Fitting a Minibinder to an XRE Family Transcriptional Regulator

One phenylalanine stands out on the target, an XRE family transcriptional regulator. It sits in a helical, largely hydrophobic surface edged with charged residues, and all three helices of our 67-residue starting minibinder touch it.

Target sequence: MNEIIDDINIRIRKLRSSEGLKQIEFGEKLGKTKHEIYNLESGRTKVKESDLKLIISLFKVNENWLRTGTGEMYNTEDRNSVKAEAFCAIDENEKLAKAVLEFSKLTDEQLESILKILEVFSKE

Starting binder sequence: SMSPRERALVLIARTLNALLREYDAAGSREEKRRVEARIEAFVRQPKVAGGMAEERFERIVSLFRGL

Structure prediction before any mutation:
Amino acid sequence: MNEIIDDINIRIRKLRSSEGLKQIEFGEKLGKTKHEIYNLESGRTKVKESDLKLIISLFKVNENWLRTGTGEMYNTEDRNSVKAEAFCAIDENEKLAKAVLEFSKLTDEQLESILKILEVFSKE
Amino acid sequence: SMSPRERALVLIARTLNALLREYDAAGSREEKRRVEARIEAFVRQPKVAGGMAEERFERIVSLFRGL
């Protein structure tokens, strides 16, 4: 049954997209060619244990999510680091803070649409 | 854990901050104008996606005009 998000190949593709990486860039970090990444993401090639361990280490991915689809893609501490970086930037730049405040007045649906657009455009 | 809302706002902040850093680092007026155009284009994406009122769009863009 391949109609649900239980496929590890699909989760690897989701991770690459979340990182904003093209297949060739993702492959460079994993020691693989673009073609090998394509095969891995499409299910033509089995995901090896060594691939999983390297992905988890390089991207600080939640191991349970990667292996089984349960939980969040990233561990909370890694996301807190990104959050802290953003807060520091906002604190140091009044124009940035005002802009983010205006974006914060959008609905959840509008912000989720922006997130999807940014994730799609950021590395294709 | 961050909600989708928080993730969107964090990413927006990071993207805008990176563009502002590029503006500050730009060595010529032409480079600075190109960065200003990229900031406006970034802010316009939410408007095109059907989510942002014109007044809010203008408030955001006006913050970055004449950096």

The structures and binding outcomes here are computed predictions, not measurements. That phenylalanine is Phe103; every residue mentioned with a number above 67 is the target's, and the rest are the binder's. Each design is built on and compared with the baseline, the best binder so far.

Problem. In the binder's first helix, Arg5 forms a salt bridge with the target's Asp108, hydrogen-bonds to the backbone of Ser104 and Leu106, and rests against Leu111. How is predicted binding affected by leucine in place of Arg5?

Solution. Very negatively, so the baseline stays. No reliable bound arrangement emerges. Leucine can supply neither the charge nor the side-chain hydrogen bonds, which probably explains the loss.

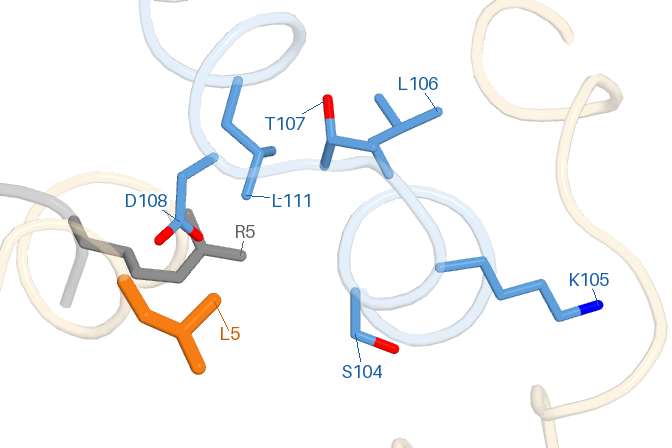
Leucine in place of Arg5 near Ser104, Leu106 and Asp108, with the old side chain gray, the new one orange and target residues blue. Here and below, any dashes link polar atoms that lie close in one sampled model; a bond that most other predictions lack is treated as absent in the text.

Problem. Take tyrosine in place of Leu9, isoleucine in place of Pro46 and asparagine in place of Gly51. Leu9 meets the target's Phe103, Ser104 and Leu111, second-helix Pro46 meets Phe103 and Ile114, and loop residue Gly51 makes a backbone hydrogen bond to Gln110. Keep or toss?

Solution. Either; predicted binding is about the same, and the baseline stays. Tyr9 loses Phe103, while the other two retain their partners. Gains elsewhere, including Ala49 against Ile114 and Ile117, may offset losses such as Ile12 leaving Ile114.

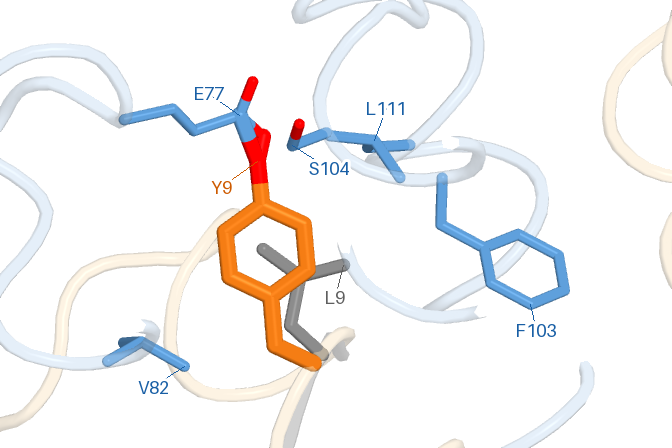
Tyrosine in place of Leu9 near the target's Phe103, Ser104 and Leu111, with the old binder overlaid on the new pose.

Problem. Phe64, in the third helix, lies against the target's Ala99. Determine whether predicted binding rises with isoleucine in place of Phe64.

Solution. No, it falls steeply, leaving no dependable model of the complex. The smaller, branched isoleucine may fail to fill the ring's space.

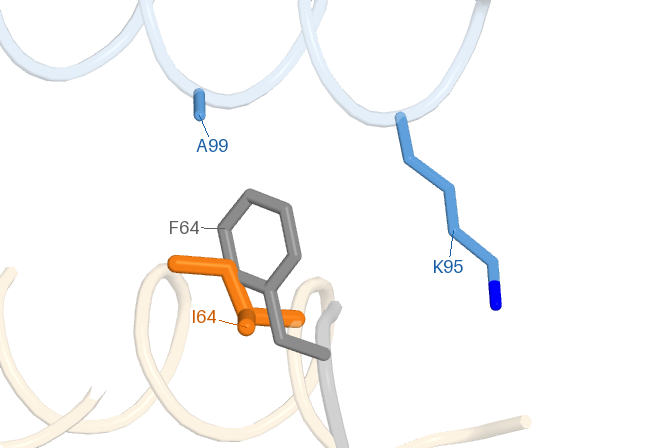
Isoleucine in place of Phe64, overlaid on the baseline pose near the target's Lys95 and Ala99.

Problem. This design has phenylalanine in place of both Ala8 and Ile12, and histidine in place of Gly50. Ala8 touches the target's Leu111, Ile12 meets Phe103 and Ile114, and Gly50 grazes Gln110. Is it expected to bind worse?

Solution. Yes, far worse, and the binder cannot be placed with confidence. Two new rings on one helical face may crowd the interface, though this design isolates neither.

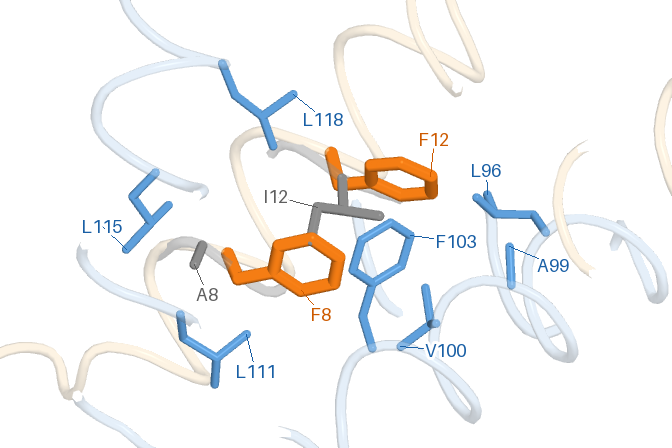
Phenylalanine in place of Ile12 and Ala8, near the target's Phe103, Leu111 and Leu115.

Problem. Leu11 contacts the target's Leu118, while Ser1 only brushes Thr76, and Leu20 skims Asn93 and Leu96. How is predicted binding affected by proline in place of both Ser1 and Leu11, with asparagine in place of Leu20?

Solution. Very negatively, with no trustworthy complex. Proline inside the first helix could break its backbone hydrogen bonding, but the other mutations may contribute.

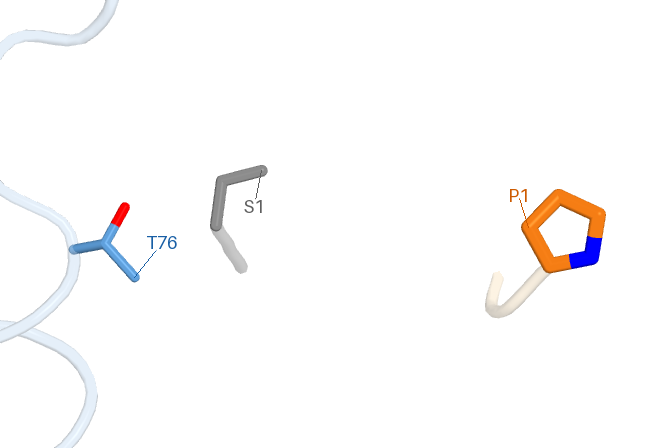
Proline in place of Ser1, overlaid on the baseline pose near the target's Thr76.

Problem. Ala41, in the second helix, has no lasting contact with the target. Glycine in place of Ala41: keep or toss?

Solution. Either; modelled binding is essentially unaffected, and the baseline retains alanine. Gly41 also stays clear of the target, which probably explains the tolerance, although Gln45 now reaches Phe121.

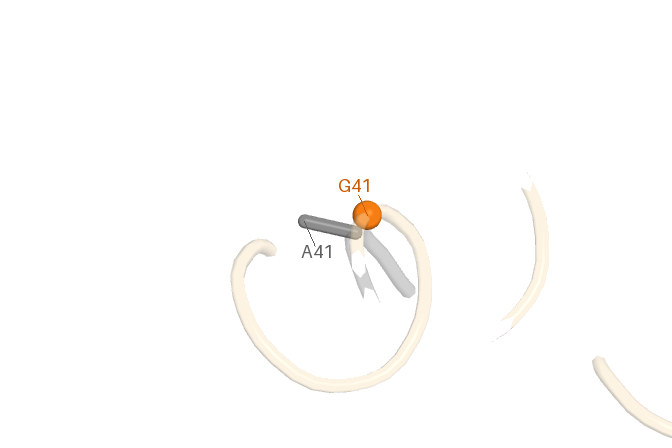
Glycine in place of Ala41, with no target residue near enough to draw.

Problem. Arg14, in the first helix, only just reaches the target's Val82. Determine whether predicted binding rises with leucine in place of Arg14.

Solution. Yes, it rises, and this design becomes the baseline. Leu14 settles against Glu85 and Ala86. A compact hydrophobic side chain seems to suit their carbon atoms better than a long, flexible, charged one.

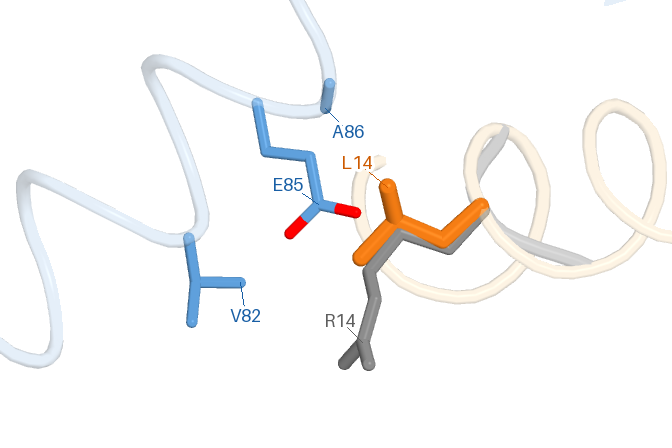
Leucine in place of Arg14, near the target's Val82, Glu85 and Ala86.

Problem. Consider tyrosine in place of Ser3, methionine in place of Ala8 and glutamate in place of Phe64. Ser3 has no regular target partner, Ala8 now touches Leu111 and Leu115, and Phe64 meets Ala99. Is this design expected to bind worse?

Solution. Yes, much worse, and its placement is uncertain. Replacing Phe64 has already proved costly, so a charge there is a plausible cause, though not an isolated one.

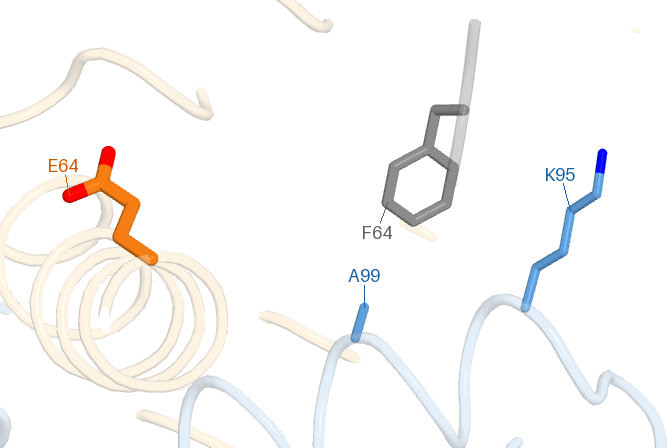
Glutamate in place of Phe64, overlaid on the baseline pose near the target's Lys95 and Ala99.

Problem. Along the first helix, Ala8 meets the target's Leu111 and Leu115, Ala13 meets Ile90, and Asn17 meets Ala89 and Leu96. How is predicted binding affected by tyrosine in place of Ala8, isoleucine in place of Ala13 and phenylalanine in place of Asn17?

Solution. Very negatively, and no convincing complex forms. All three add bulk, so together they may hold the helix off the target.

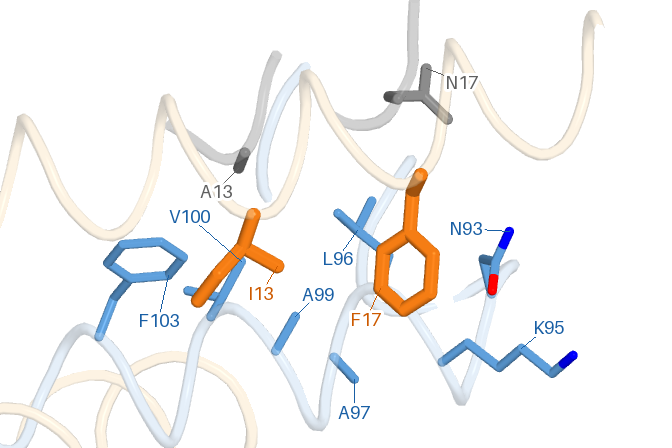
Phenylalanine in place of Asn17 and isoleucine in place of Ala13, overlaid on the baseline pose near the target's Leu96 and Val100.

Problem. Now take only phenylalanine in place of Ala8, whose methyl group sits against the target's Leu111 and Leu115. Keep or toss?

Solution. Toss; predicted binding worsens sharply, with no credible bound position. There appears to be little room here, which fits all three earlier designs that enlarge Ala8.

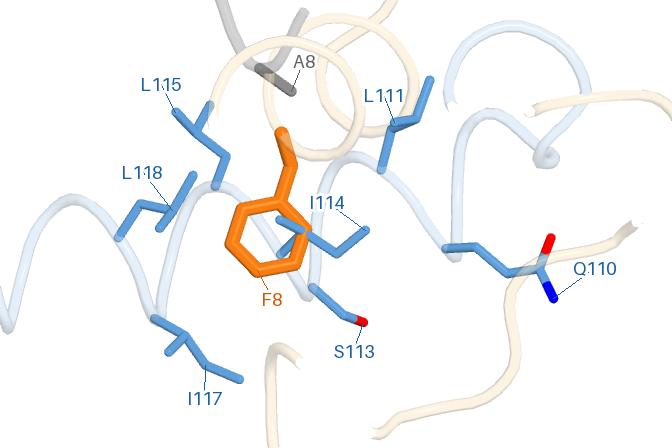
Phenylalanine in place of Ala8, overlaid on the baseline pose near the target's Leu111, Ile114 and Leu115.

Problem. Leu9 contacts the target's Phe103, Ser104 and Leu111. Third-helix Arg56 forms a salt bridge with Glu102 while lying against the like-charged Lys105, and terminal Leu67 touches Lys95. Determine whether predicted binding rises with lysine in place of Leu9, tyrosine in place of Arg56 and phenylalanine in place of Leu67.

Solution. No, it falls a long way, and the new contacts cannot be read reliably. Burying a charge and removing a salt bridge could both contribute.

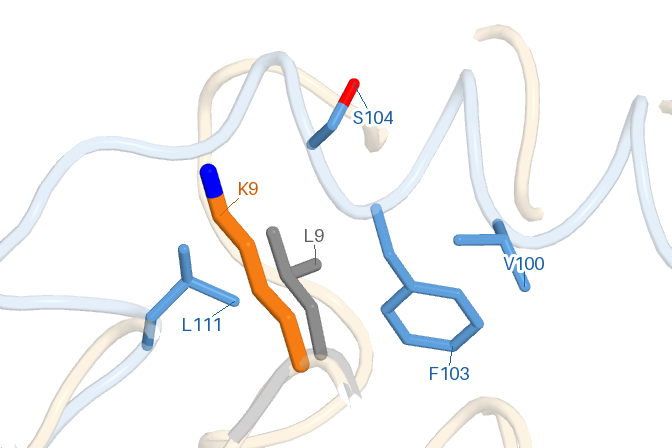
Lysine in place of Leu9, overlaid on the baseline pose near the target's Phe103, Ser104 and Leu111.

Problem. Arg59, in the third helix, lies along the target's Glu102 and forms a salt bridge with it. Is the design with glutamine in place of Arg59 expected to bind worse?

Solution. Yes, worse. Gln59 hardly reaches Glu102. It is shorter and neutral, so the lost charge pairing is the likely reason.

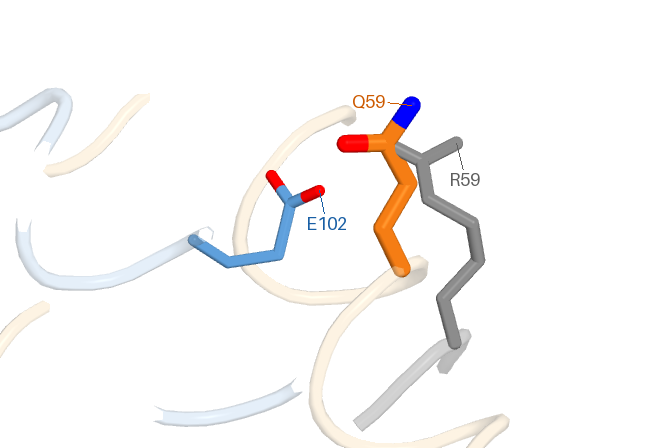
Glutamine in place of Arg59, near the target's Glu102.

Problem. One turn farther along, Leu63 rests on the target's Lys98 and Ala99. How is predicted binding affected by tryptophan in place of Leu63?

Solution. Negatively. Trp63 keeps both partners and adds Glu102, and Gly66 gains a backbone hydrogen bond to Lys95, but Ile60 loses Phe103. The large ring may trade central hydrophobic packing for less useful peripheral contacts.

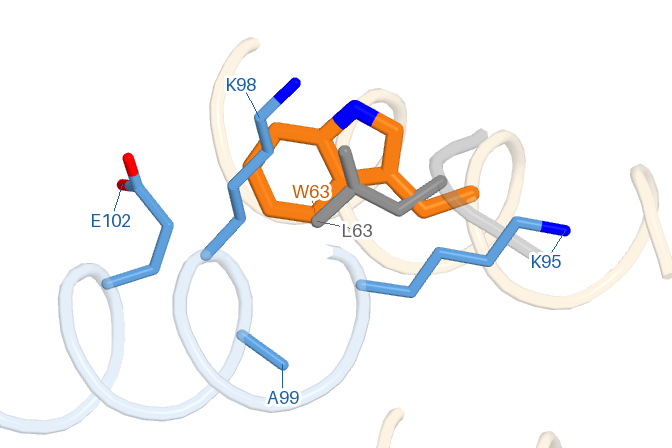
Tryptophan in place of Leu63, near the target's Lys98, Ala99 and Glu102.

Problem. Ala13 touches the target's Ile90, Leu20 grazes Asn93 and Leu96, and Leu63 meets Lys98 and Ala99. Tryptophan in place of Ala13, glutamine in place of Leu20 and glutamate in place of Leu63: keep or toss?

Solution. Toss; computed binding worsens greatly, and no clear binding mode remains. Crowding at position 13 or the loss of two hydrophobic leucines could be responsible.

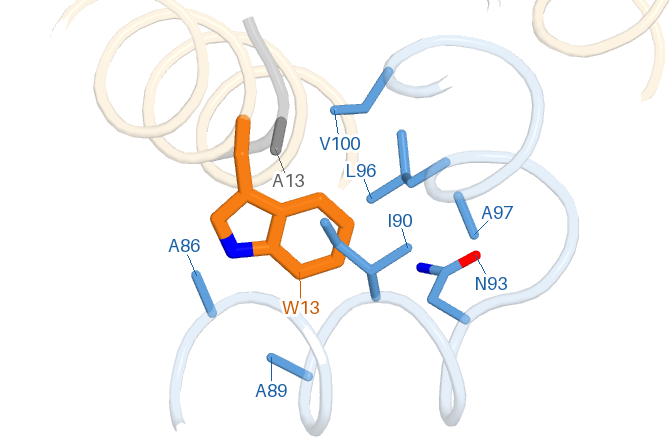
Tryptophan in place of Ala13, near the target's Ala86, Ile90 and Leu96.

Problem. Val43, in the second helix, lightly brushes the target's Phe103. Determine whether predicted binding rises with phenylalanine in place of Val43.

Solution. No, it falls. Yet Phe43 now presses on Phe103, Ile12 gains Leu118, and Phe42 gains Ile114 and Phe121. These added contacts do not explain the decline.

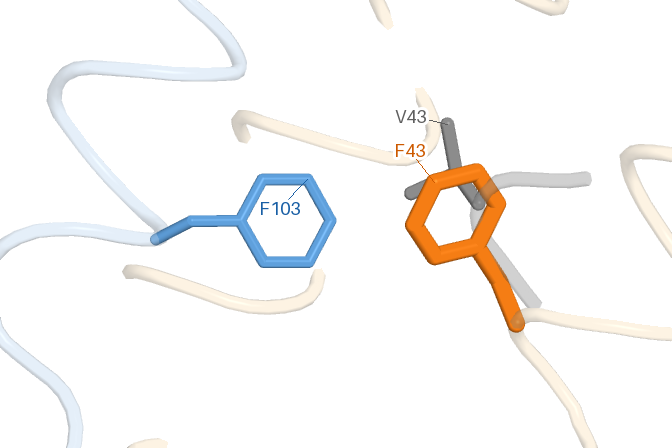
Phenylalanine in place of Val43, near the target's Phe103.

Problem. Take alanine in place of Met2, phenylalanine in place of Asn17 and glutamate in place of Leu63. Met2 touches the target's Arg79 and Lys83, Asn17 meets Ala89 and Leu96, and Leu63 meets Lys98 and Ala99. Is this design expected to bind worse?

Solution. Yes, far worse, with no secure placement. Phe17 and Glu63 each appear in an earlier unsuccessful design, but never alone, so the blame cannot be assigned.

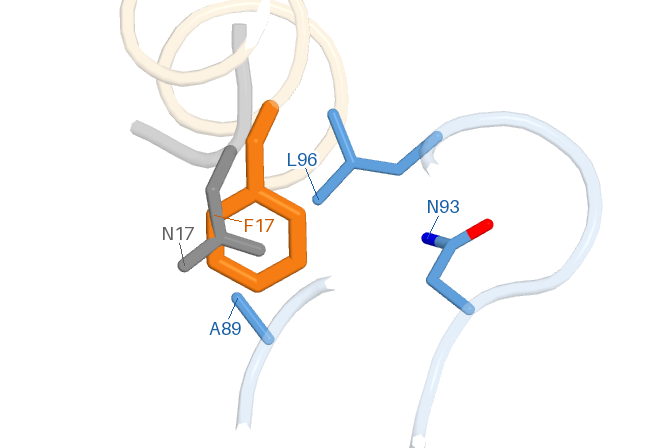
Phenylalanine in place of Asn17, overlaid on the baseline pose near the target's Ala89, Asn93 and Leu96.

Problem. Leu11 contacts the target's Leu118, Val43 skims Phe103, and Pro46 meets Phe103 and Ile114. How is predicted binding affected by glutamine in place of Leu11, isoleucine in place of Val43 and leucine in place of Pro46?

Solution. Very positively, and this becomes the baseline. Gln11 retains Leu118, Ile43 still only skims Phe103, and Leu46 adds Leu118 to proline's partners. Elsewhere, Leu14 gains Val82, Ala49 gains Ile114, and Phe64 gains Lys95. Leu46 may cover the hydrophobic patch more fully and suit the helix better. However, no mutation is isolated, and the earlier design containing Ile46 shows no gain, so simply removing proline may not suffice.

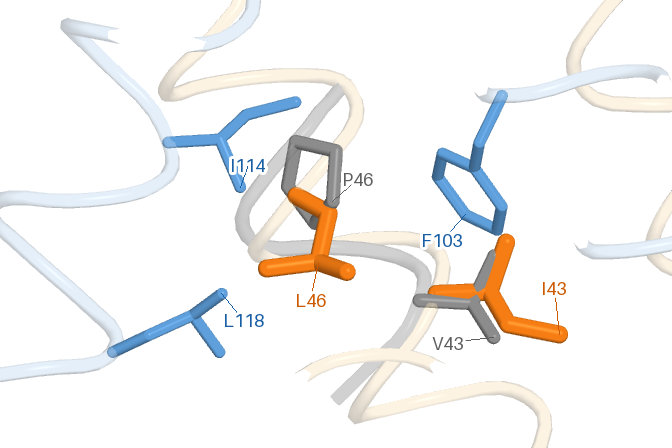
Leucine in place of Pro46 and isoleucine in place of Val43, near the target's Phe103, Ile114 and Leu118.

That design is the best overall, predicted to bind far better than the start through a confidently modelled interface. It carries forward Gln11, Leu14, Ile43 and Leu46.

Final binder sequence: SMSPRERALVQIALTLNALLREYDAAGSREEKRRVEARIEAFIRQLKVAGGMAEERFERIVSLFRGL

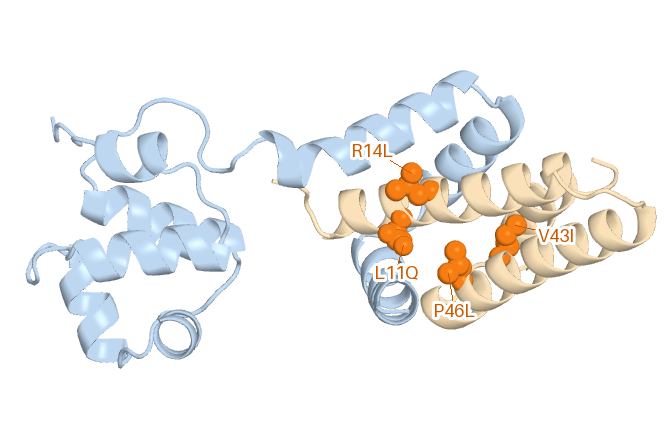
The final complex, with the target pale blue, the binder pale orange and side chains that differ from the start as orange spheres.

What does this target want? The predictions favor medium-sized aliphatic side chains on the patch formed by its Phe103, Leu111, Ile114 and Leu118, supplied here by the binder's Leu9, Ile12, Leu46 and Ile60. Leu46 earns its place in company with Gln11 and Ile43. They also favor leucine at position 14 against Glu85 and Ala86, and Leu63 and aromatic Phe64 beside Ala99. Around this packing, they favor arginine at position 5 for Asp108 and the neighboring backbone, and at position 59 for Glu102.

The predictions argue against removing those arginines or Phe64, enlarging Ala8, or placing large rings at positions 43 and 63, even when contacts are gained. More tentatively, because the evidence comes from combined mutations, they disfavor bulk at positions 13 and 17, charge at positions 9 and 63, and proline in the middle of the first helix.